The starting design is an antibody Fv with no reliably predicted position on its target, a bacterial WGR domain-containing protein. Every structure, gain, loss and neutral effect described here is a computational estimate, not a measurement.

Target: MAYLEYRDEQSEKFWQINIEGCSHTVTFGRIGTKGQSKTKTFASAEKCEKDAAKLIQSKKAKGYVAPGETPQTKAPAESLLATTLSAA

Starting design: VH: QVQLVQSGAEVKKPGASVKVSCKASGYTFTDYEMHWVRQAPGQGLEWMGTIDPENGKANYAQKFQGRVSMTRDTSTSTVYMELSSLRYEDTAVYYCARWQTFYSSRSNWPSYSGLAYWGQGTLVTVSS VL: QSVLTQPASVSGSPGQSITISCTGTSSDDDDDDVVSWYQQHPGKAPKLMIYEDSKRPSGVSSRFSGSKSGNTASLTISGLQAEDEADYYCFSYDSKSDYVFGGGTKLTVL

This is the structural model for those sequences.
């Protein structure tokens, strides 16, 4: 459902989340690998989707971006170079 | 049903290279990454790298970058690990190992976690 | 460089519960790590005991349980038995070093 990447001078990593029914699976690792994953099951699909949205926003706040986007928190101190990541 | 069978023990001199094989059976070979892990006598487990047999792309632990090469042959369902410029401290048992894949009953989304399948190990001894 | 720290040894008596710790790096991005645990008897390949922090593969006794809180994962063995005497390793992803094993813990059953 969502796929995000984080890059700096020493890191190339991905983070992905897929939602199916009441469960979500997070997969992460170095870009170009299959990575490791973790599945969590919730009492309802609504609780699962809310948790997934929270995780996505947390990752974006840490500088993870969709492919082709410029990370807001990764840019040098000049805010004009940052891409707005929040929809809120 | 999943089986990983490795090549036999090897004795090498310092400066030589060794190539260890791992033949897979009982599953679709190209669907799963293969990891290599070594263990020196009396020591712990050390991750060396992984290879994706679908495209042959490998990712190596920094310690081994430049000395290790991982390849595969899809026609024989076999992965290879070659370690060059051998030193005495490379004496170890070398294992191939594969991720366990888990699926929920309501989805086909794979969950990769844990090295559930291991080869029997290959002892490589480096001595003069 | 190993970034997963385990005690070198632990011991317990038959019937006791013991816990083996695995403390990760001080990286502030710790919700991305997934820990698995391996048991190794002398001369044998490691065996997967716990995956995804706390899940057991089919065929692994319910006496083995895993948990994770913050940067520390724990393997707990309840109802300790002689055959549990082995080396135990945690394994995780370290974003700086890819995958890494902990240094290993020797469990002695007295």

HC and LC mark the binder's heavy and light chains, and numbering is sequential along each chain.

## Mutant 1: LC D29W, S95Y and D98Y

Combining LC D29W, S95Y and D98Y gives a predicted loss against the starting design, which remains the incumbent. Aromatic rings replace a serine and two acids in CDR-L1 and CDR-L3, adding bulk and removing negative charge. Neither design is placed well enough for contacts to explain the result.

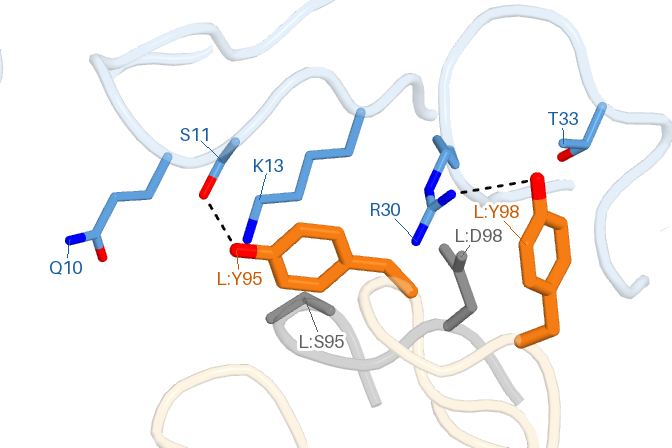
LC S95Y and D98Y near target Q10, S11, K13, R30 and T33, with old side chains gray, new ones orange and target residues blue. Dashes in these pictures mark polar contacts in a single prediction; the text counts only contacts that most of the models share.

## Mutant 2: HC N59Q and S107N, LC E52K

With HC N59Q, HC S107N and LC E52K, the Fv is predicted to bind more weakly. Polar side chains grow in CDR-H2 and CDR-H3, and a CDR-L2 charge reverses. Placement is still uncertain, and the set is dropped.

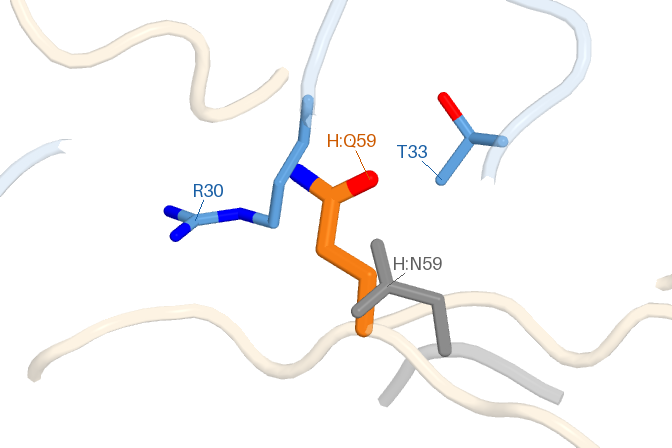
HC N59Q beside target R30 and T33.

## Mutant 3: HC N108Y, LC D33N and Y99G

HC N108Y, LC D33N and LC Y99G are predicted to be harmless together. CDR-H3 gains a ring, CDR-L3 loses one and CDR-L1 gives up a charge, without settling the pose. The incumbent stays.

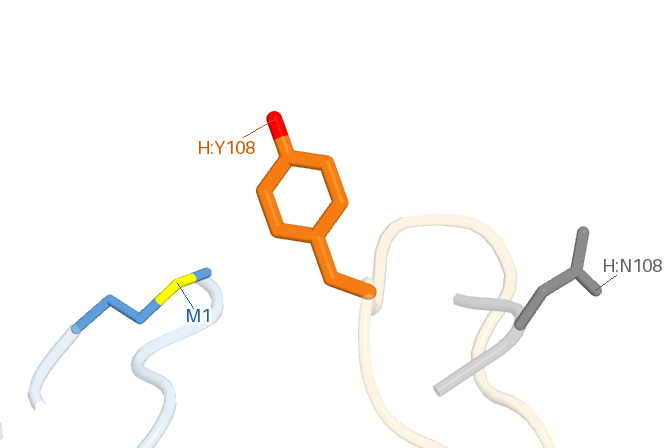
HC N108Y near target M1, with the old binder laid onto the new pose.

## Mutant 4: HC S113L, LC S92A

The predicted effect of HC S113L with LC S92A is negative. Each CDR3 trades a serine for a nonpolar residue, giving up a hydroxyl, but there are no dependable contacts to show whether that is the cause. Both serines are retained.

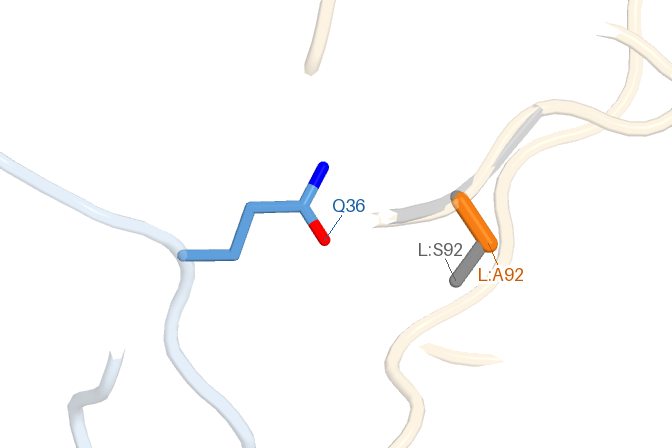
LC S92A near target Q36, with the old binder overlaid on the new pose.

## Mutant 5: HC D52W and S111M

HC D52W plus S111M is predicted to be harmful and is set aside. Small polar residues in CDR-H2 and CDR-H3 become larger and more hydrophobic, and the interface remains undefined.

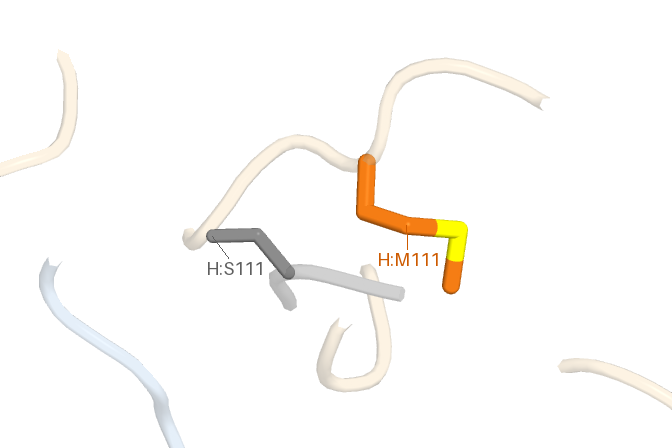
HC S111M, with the old binder laid onto the new pose and no target residue close enough to draw.

## Mutant 6: LC V34Y and K55T

Pairing LC V34Y with K55T brings a predicted loss. A compact CDR-L1 side chain becomes a bulky ring, while CDR-L2 loses a long, positive one. No trustworthy pose explains the outcome, and neither mutation is kept.

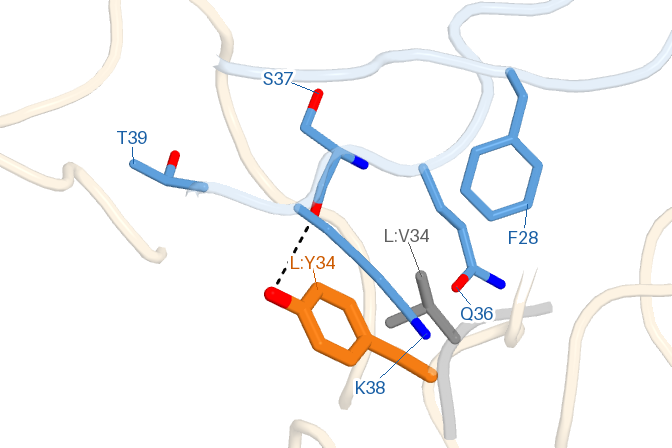
LC V34Y among target F28, Q36, S37, K38 and T39.

## Mutant 7: HC S113G, LC Y93V

The mutant carrying HC S113G and LC Y93V is predicted to bind more weakly and is discarded. Glycine could loosen CDR-H3, and valine offers CDR-L3 less surface than tyrosine, but with the pose unresolved these are only possibilities.

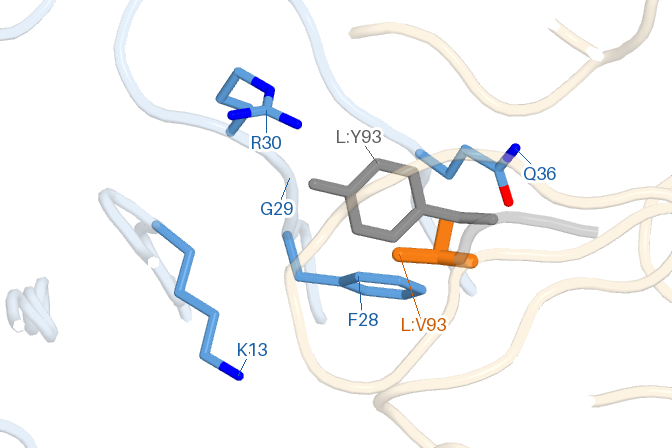
LC Y93V with target K13, F28, G29, R30 and Q36.

## Mutant 8: HC S107M, LC D53G and D98S

For HC S107M, LC D53G and LC D98S, the predicted effect is negative. CDR-H3 becomes more hydrophobic as CDR-L2 and CDR-L3 each lose an acid. Removing acids may reduce attraction to this lysine-rich target, although no reliable contacts confirm it. The incumbent is unchanged.

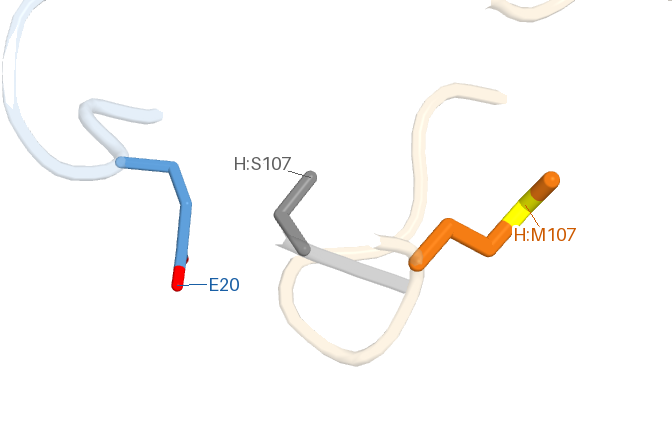
HC S107M near target E20.

## Mutant 9: LC D29E

LC D29E alone is predicted to be neutral. It lengthens a CDR-L1 side chain by one methylene while preserving its charge, and placement remains unclear. The starting design is still the incumbent.

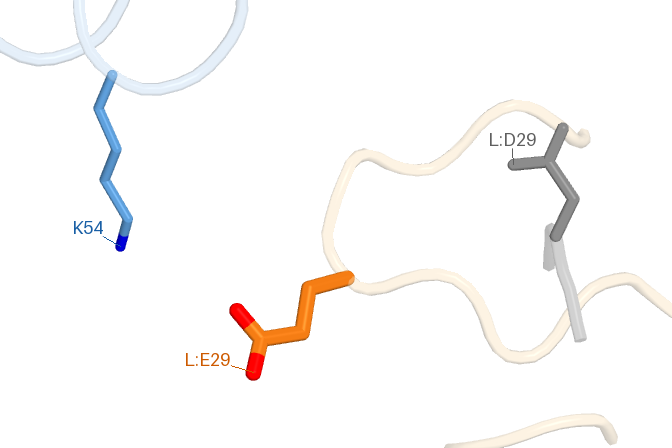
LC D29E near target K54, with the old binder superimposed on the new pose.

## Mutant 10: HC E33D, LC D33S

HC E33D with LC D33S yields a predicted gain, and this new incumbent has a defined pose. In CDR-H1, HC D33 rests against target T33 and K34 and hydrogen-bonds to the backbone of target K34 and G35. LC S33, in CDR-L1, makes no persistent contact.

The shorter acid may fit this target loop better than glutamate does. Removing the LC charge could also matter, so the credit belongs to the pair.

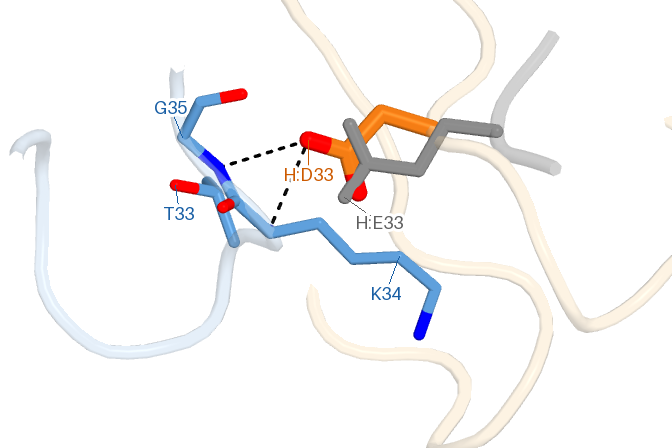
HC E33D beside target T33, K34 and G35.

## Mutant 11: HC S113D, LC K55F

HC S113D and LC K55F produce a large predicted loss. In the incumbent, HC S113 grazes target Q36 and S37, and LC K55 just reaches target T39 on the same strand. The mutant loses the defined pose and is rejected. An added charge or a rigid ring may be hard to accommodate along this strand, but the two effects cannot be separated.

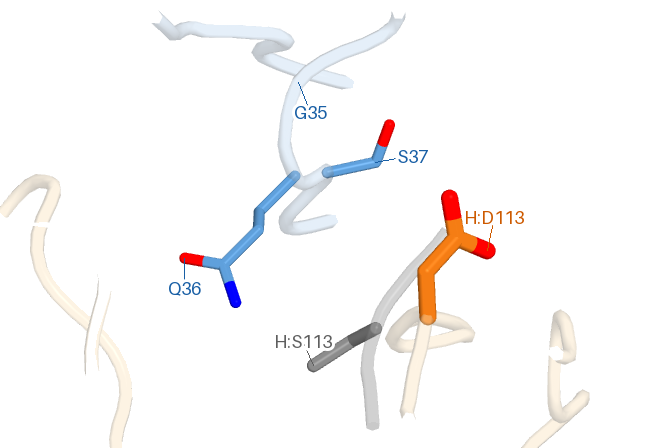
HC S113D with target G35, Q36 and S37.

## Mutant 12: HC S113Q, LC K55T

At the same positions, HC S113Q with LC K55T is predicted to be harmful, though less severely. The light contacts with target Q36, S37 and T39 again give way to uncertain placement. Even uncharged polar replacements fare poorly, suggesting that at least one original residue matters more than its contacts imply. Both originals stay.

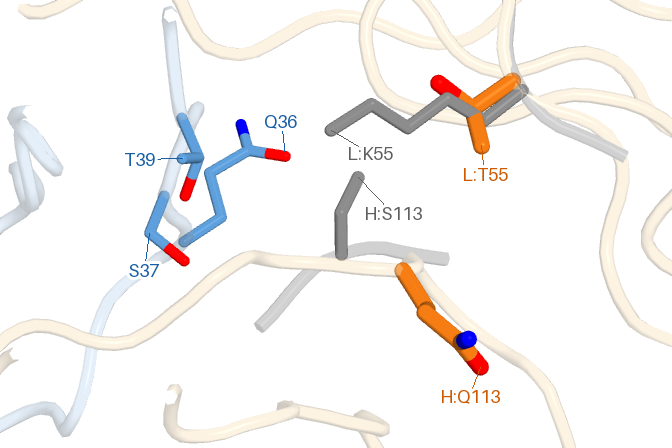
HC S113Q and LC K55T near target Q36, S37 and T39, with the mutant laid onto the earlier design's pose.

## Mutant 13: LC S97Y

LC S97Y is predicted to be helpful and is carried forward. The CDR-L3 serine has no lasting contact, whereas tyrosine lies against target K13, F28 and G29. Its ring plausibly suits a surface made of a lysine's aliphatic stem, a phenyl ring and a glycine.

Other contacts shift too. The LC S33 backbone gains a hydrogen bond to target K38, and LC K55 gains one to the backbone of target T39. LC S95 exchanges packing against target K13 for a hydrogen bond from its own backbone. LC D32 loses its hydrogen bond to target W15, while a like-charge approach between LC K68 and target K38 disappears. The benefit traces to one mutation, but may partly act through these adjustments.

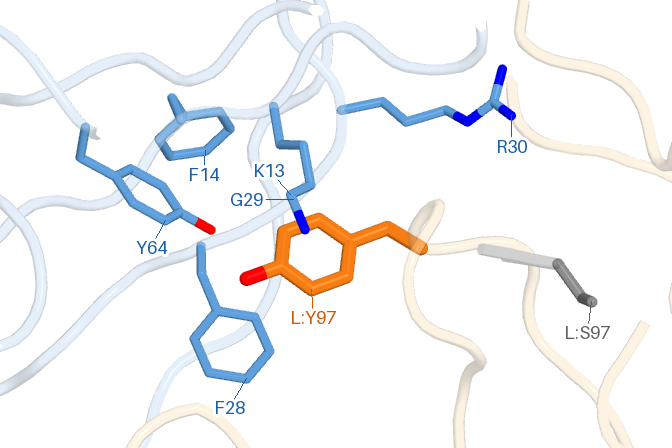
LC S97Y with target K13, F14, F28, G29, R30 and Y64, the old binder laid onto the new pose.

## Mutant 14: HC W109I, LC D32E

Adding HC W109I and LC D32E gives an Fv predicted to bind more tightly, which becomes the incumbent. In CDR-H3, tryptophan's packing against target N18 dwindles to a glancing contact from isoleucine. In CDR-L1, glutamate preserves aspartate's packing against target W15 and F28 and its salt bridge to target K59.

The new interactions lie elsewhere: the HC R106 backbone hydrogen-bonds to target E20, and LC D29 forms salt bridges with target K59 and K62. The pair may help by letting neighboring loop residues sit more favorably.

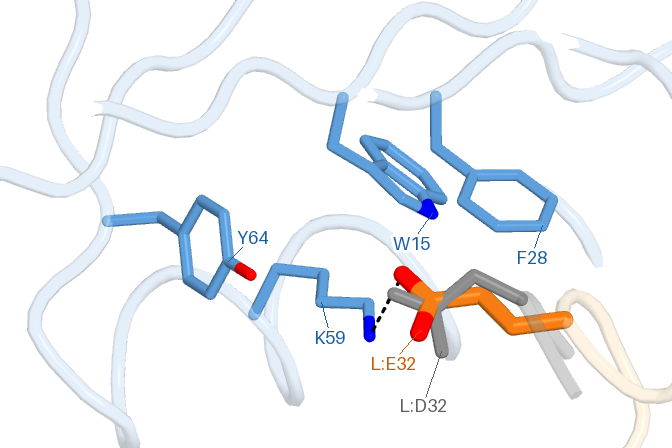
LC D32E among target W15, F28, K59 and Y64.

## Mutant 15: HC K57R, W99M and S107T

The predicted effect of HC K57R, W99M and S107T is positive, and all are kept. In CDR-H2, HC K57 has a salt bridge to target E12 and a hydrogen bond to the backbone of target I31; arginine only brushes target I31 and G32. In CDR-H3, HC M99 still packs against target Q36 but lacks tryptophan's hydrogen bond to the target G35 backbone. HC T107 loses serine's hydrogen bond to target E20.

LC Y99 gains packing against target Q36, but with these polar interactions lost, the contacts do not readily explain the improvement.

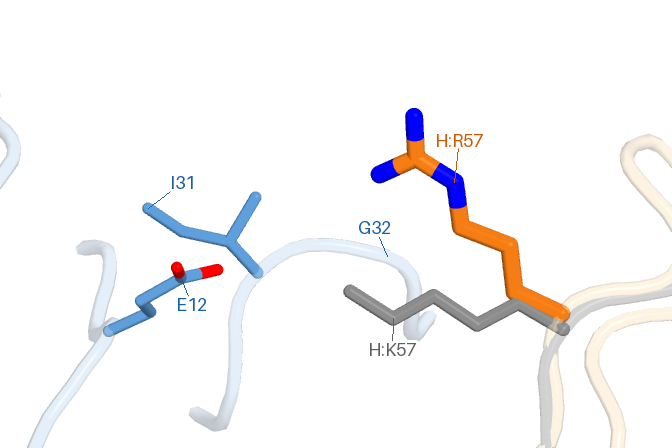
HC K57R near target E12, I31 and G32.

## Mutant 16: HC Y32F and P53A

HC Y32F together with P53A is a predicted gain, and both are adopted. Either CDR-H1 ring only skims target K34, and neither proline nor alanine in CDR-H2 holds a target contact. The HC T30 backbone loses its hydrogen bond to target K34. A change in loop flexibility is possible, but the contacts offer no clear reason.

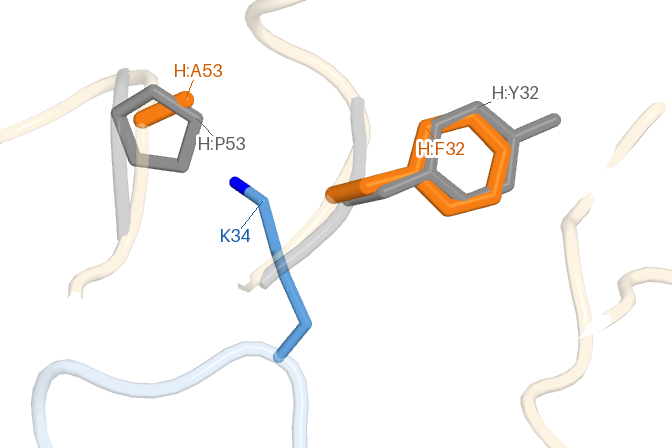
HC Y32F and P53A with target K34.

## What the predictions favor

Mutant 16 is the best design overall, with a confidently modelled interface and a large predicted gain over the start. It carries HC Y32F, E33D, P53A, K57R, W99M, S107T and W109I, plus LC D32E, D33S and S97Y.

Final design: VH: QVQLVQSGAEVKKPGASVKVSCKASGYTFTDFDMHWVRQAPGQGLEWMGTIDAENGRANYAQKFQGRVSMTRDTSTSTVYMELSSLRYEDTAVYYCARMQTFYSSRTNIPSYSGLAYWGQGTLVTVSS VL: QSVLTQPASVSGSPGQSITISCTGTSSDDDDESVVSWYQQHPGKAPKLMIYEDSKRPSGVSSRFSGSKSGNTASLTISGLQAEDEADYYCFSYDSKYDYVFGGGTKLTVL

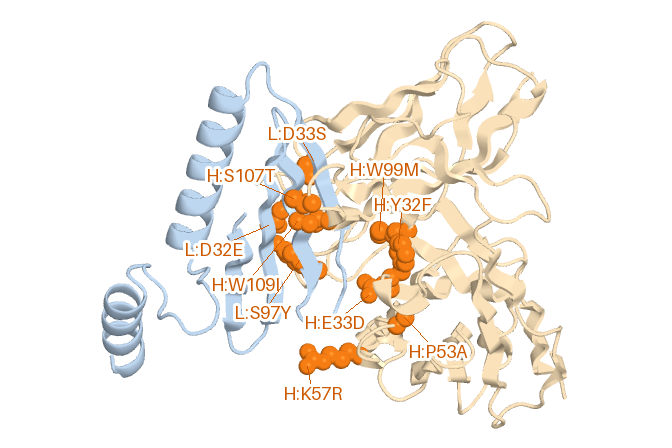
The whole final complex, with the target pale blue, the binder pale orange and side chains that differ from the start as orange spheres.

The predictions favor acids facing the target's basic residues. LC D29, D31 and E32 meet target K59 on the helix, with LC D29 also reaching target K62. LC D30 pairs with target K38 and K40, LC D53 with target K38, and LC D98 with target R30. HC D52 and E54 engage target K34, whose backbone is met by the short acid HC D33.

Around target F28, the model favors aromatic and compact nonpolar side chains: LC V34, Y93 and Y97, the last being the only gain isolated to one mutation. HC M99 and LC Y99 cover target Q36, and HC I109 lies against target M1. HC Y112 rests on target K34 and G35 and pairs backbones with target S37. Polar groups complete the interface, with HC S104, S105 and the R106 backbone at target E20, HC N55 at target G32, and HC N59 at target R30.

The predictions argue against stripping the interface acids, enlarging LC V34 or shrinking LC Y93. They also favor keeping HC S113 and LC K55, since every mutant replacing either is predicted to bind more weakly. These cautions all come from combined mutations, so the cost of each individual change remains uncertain.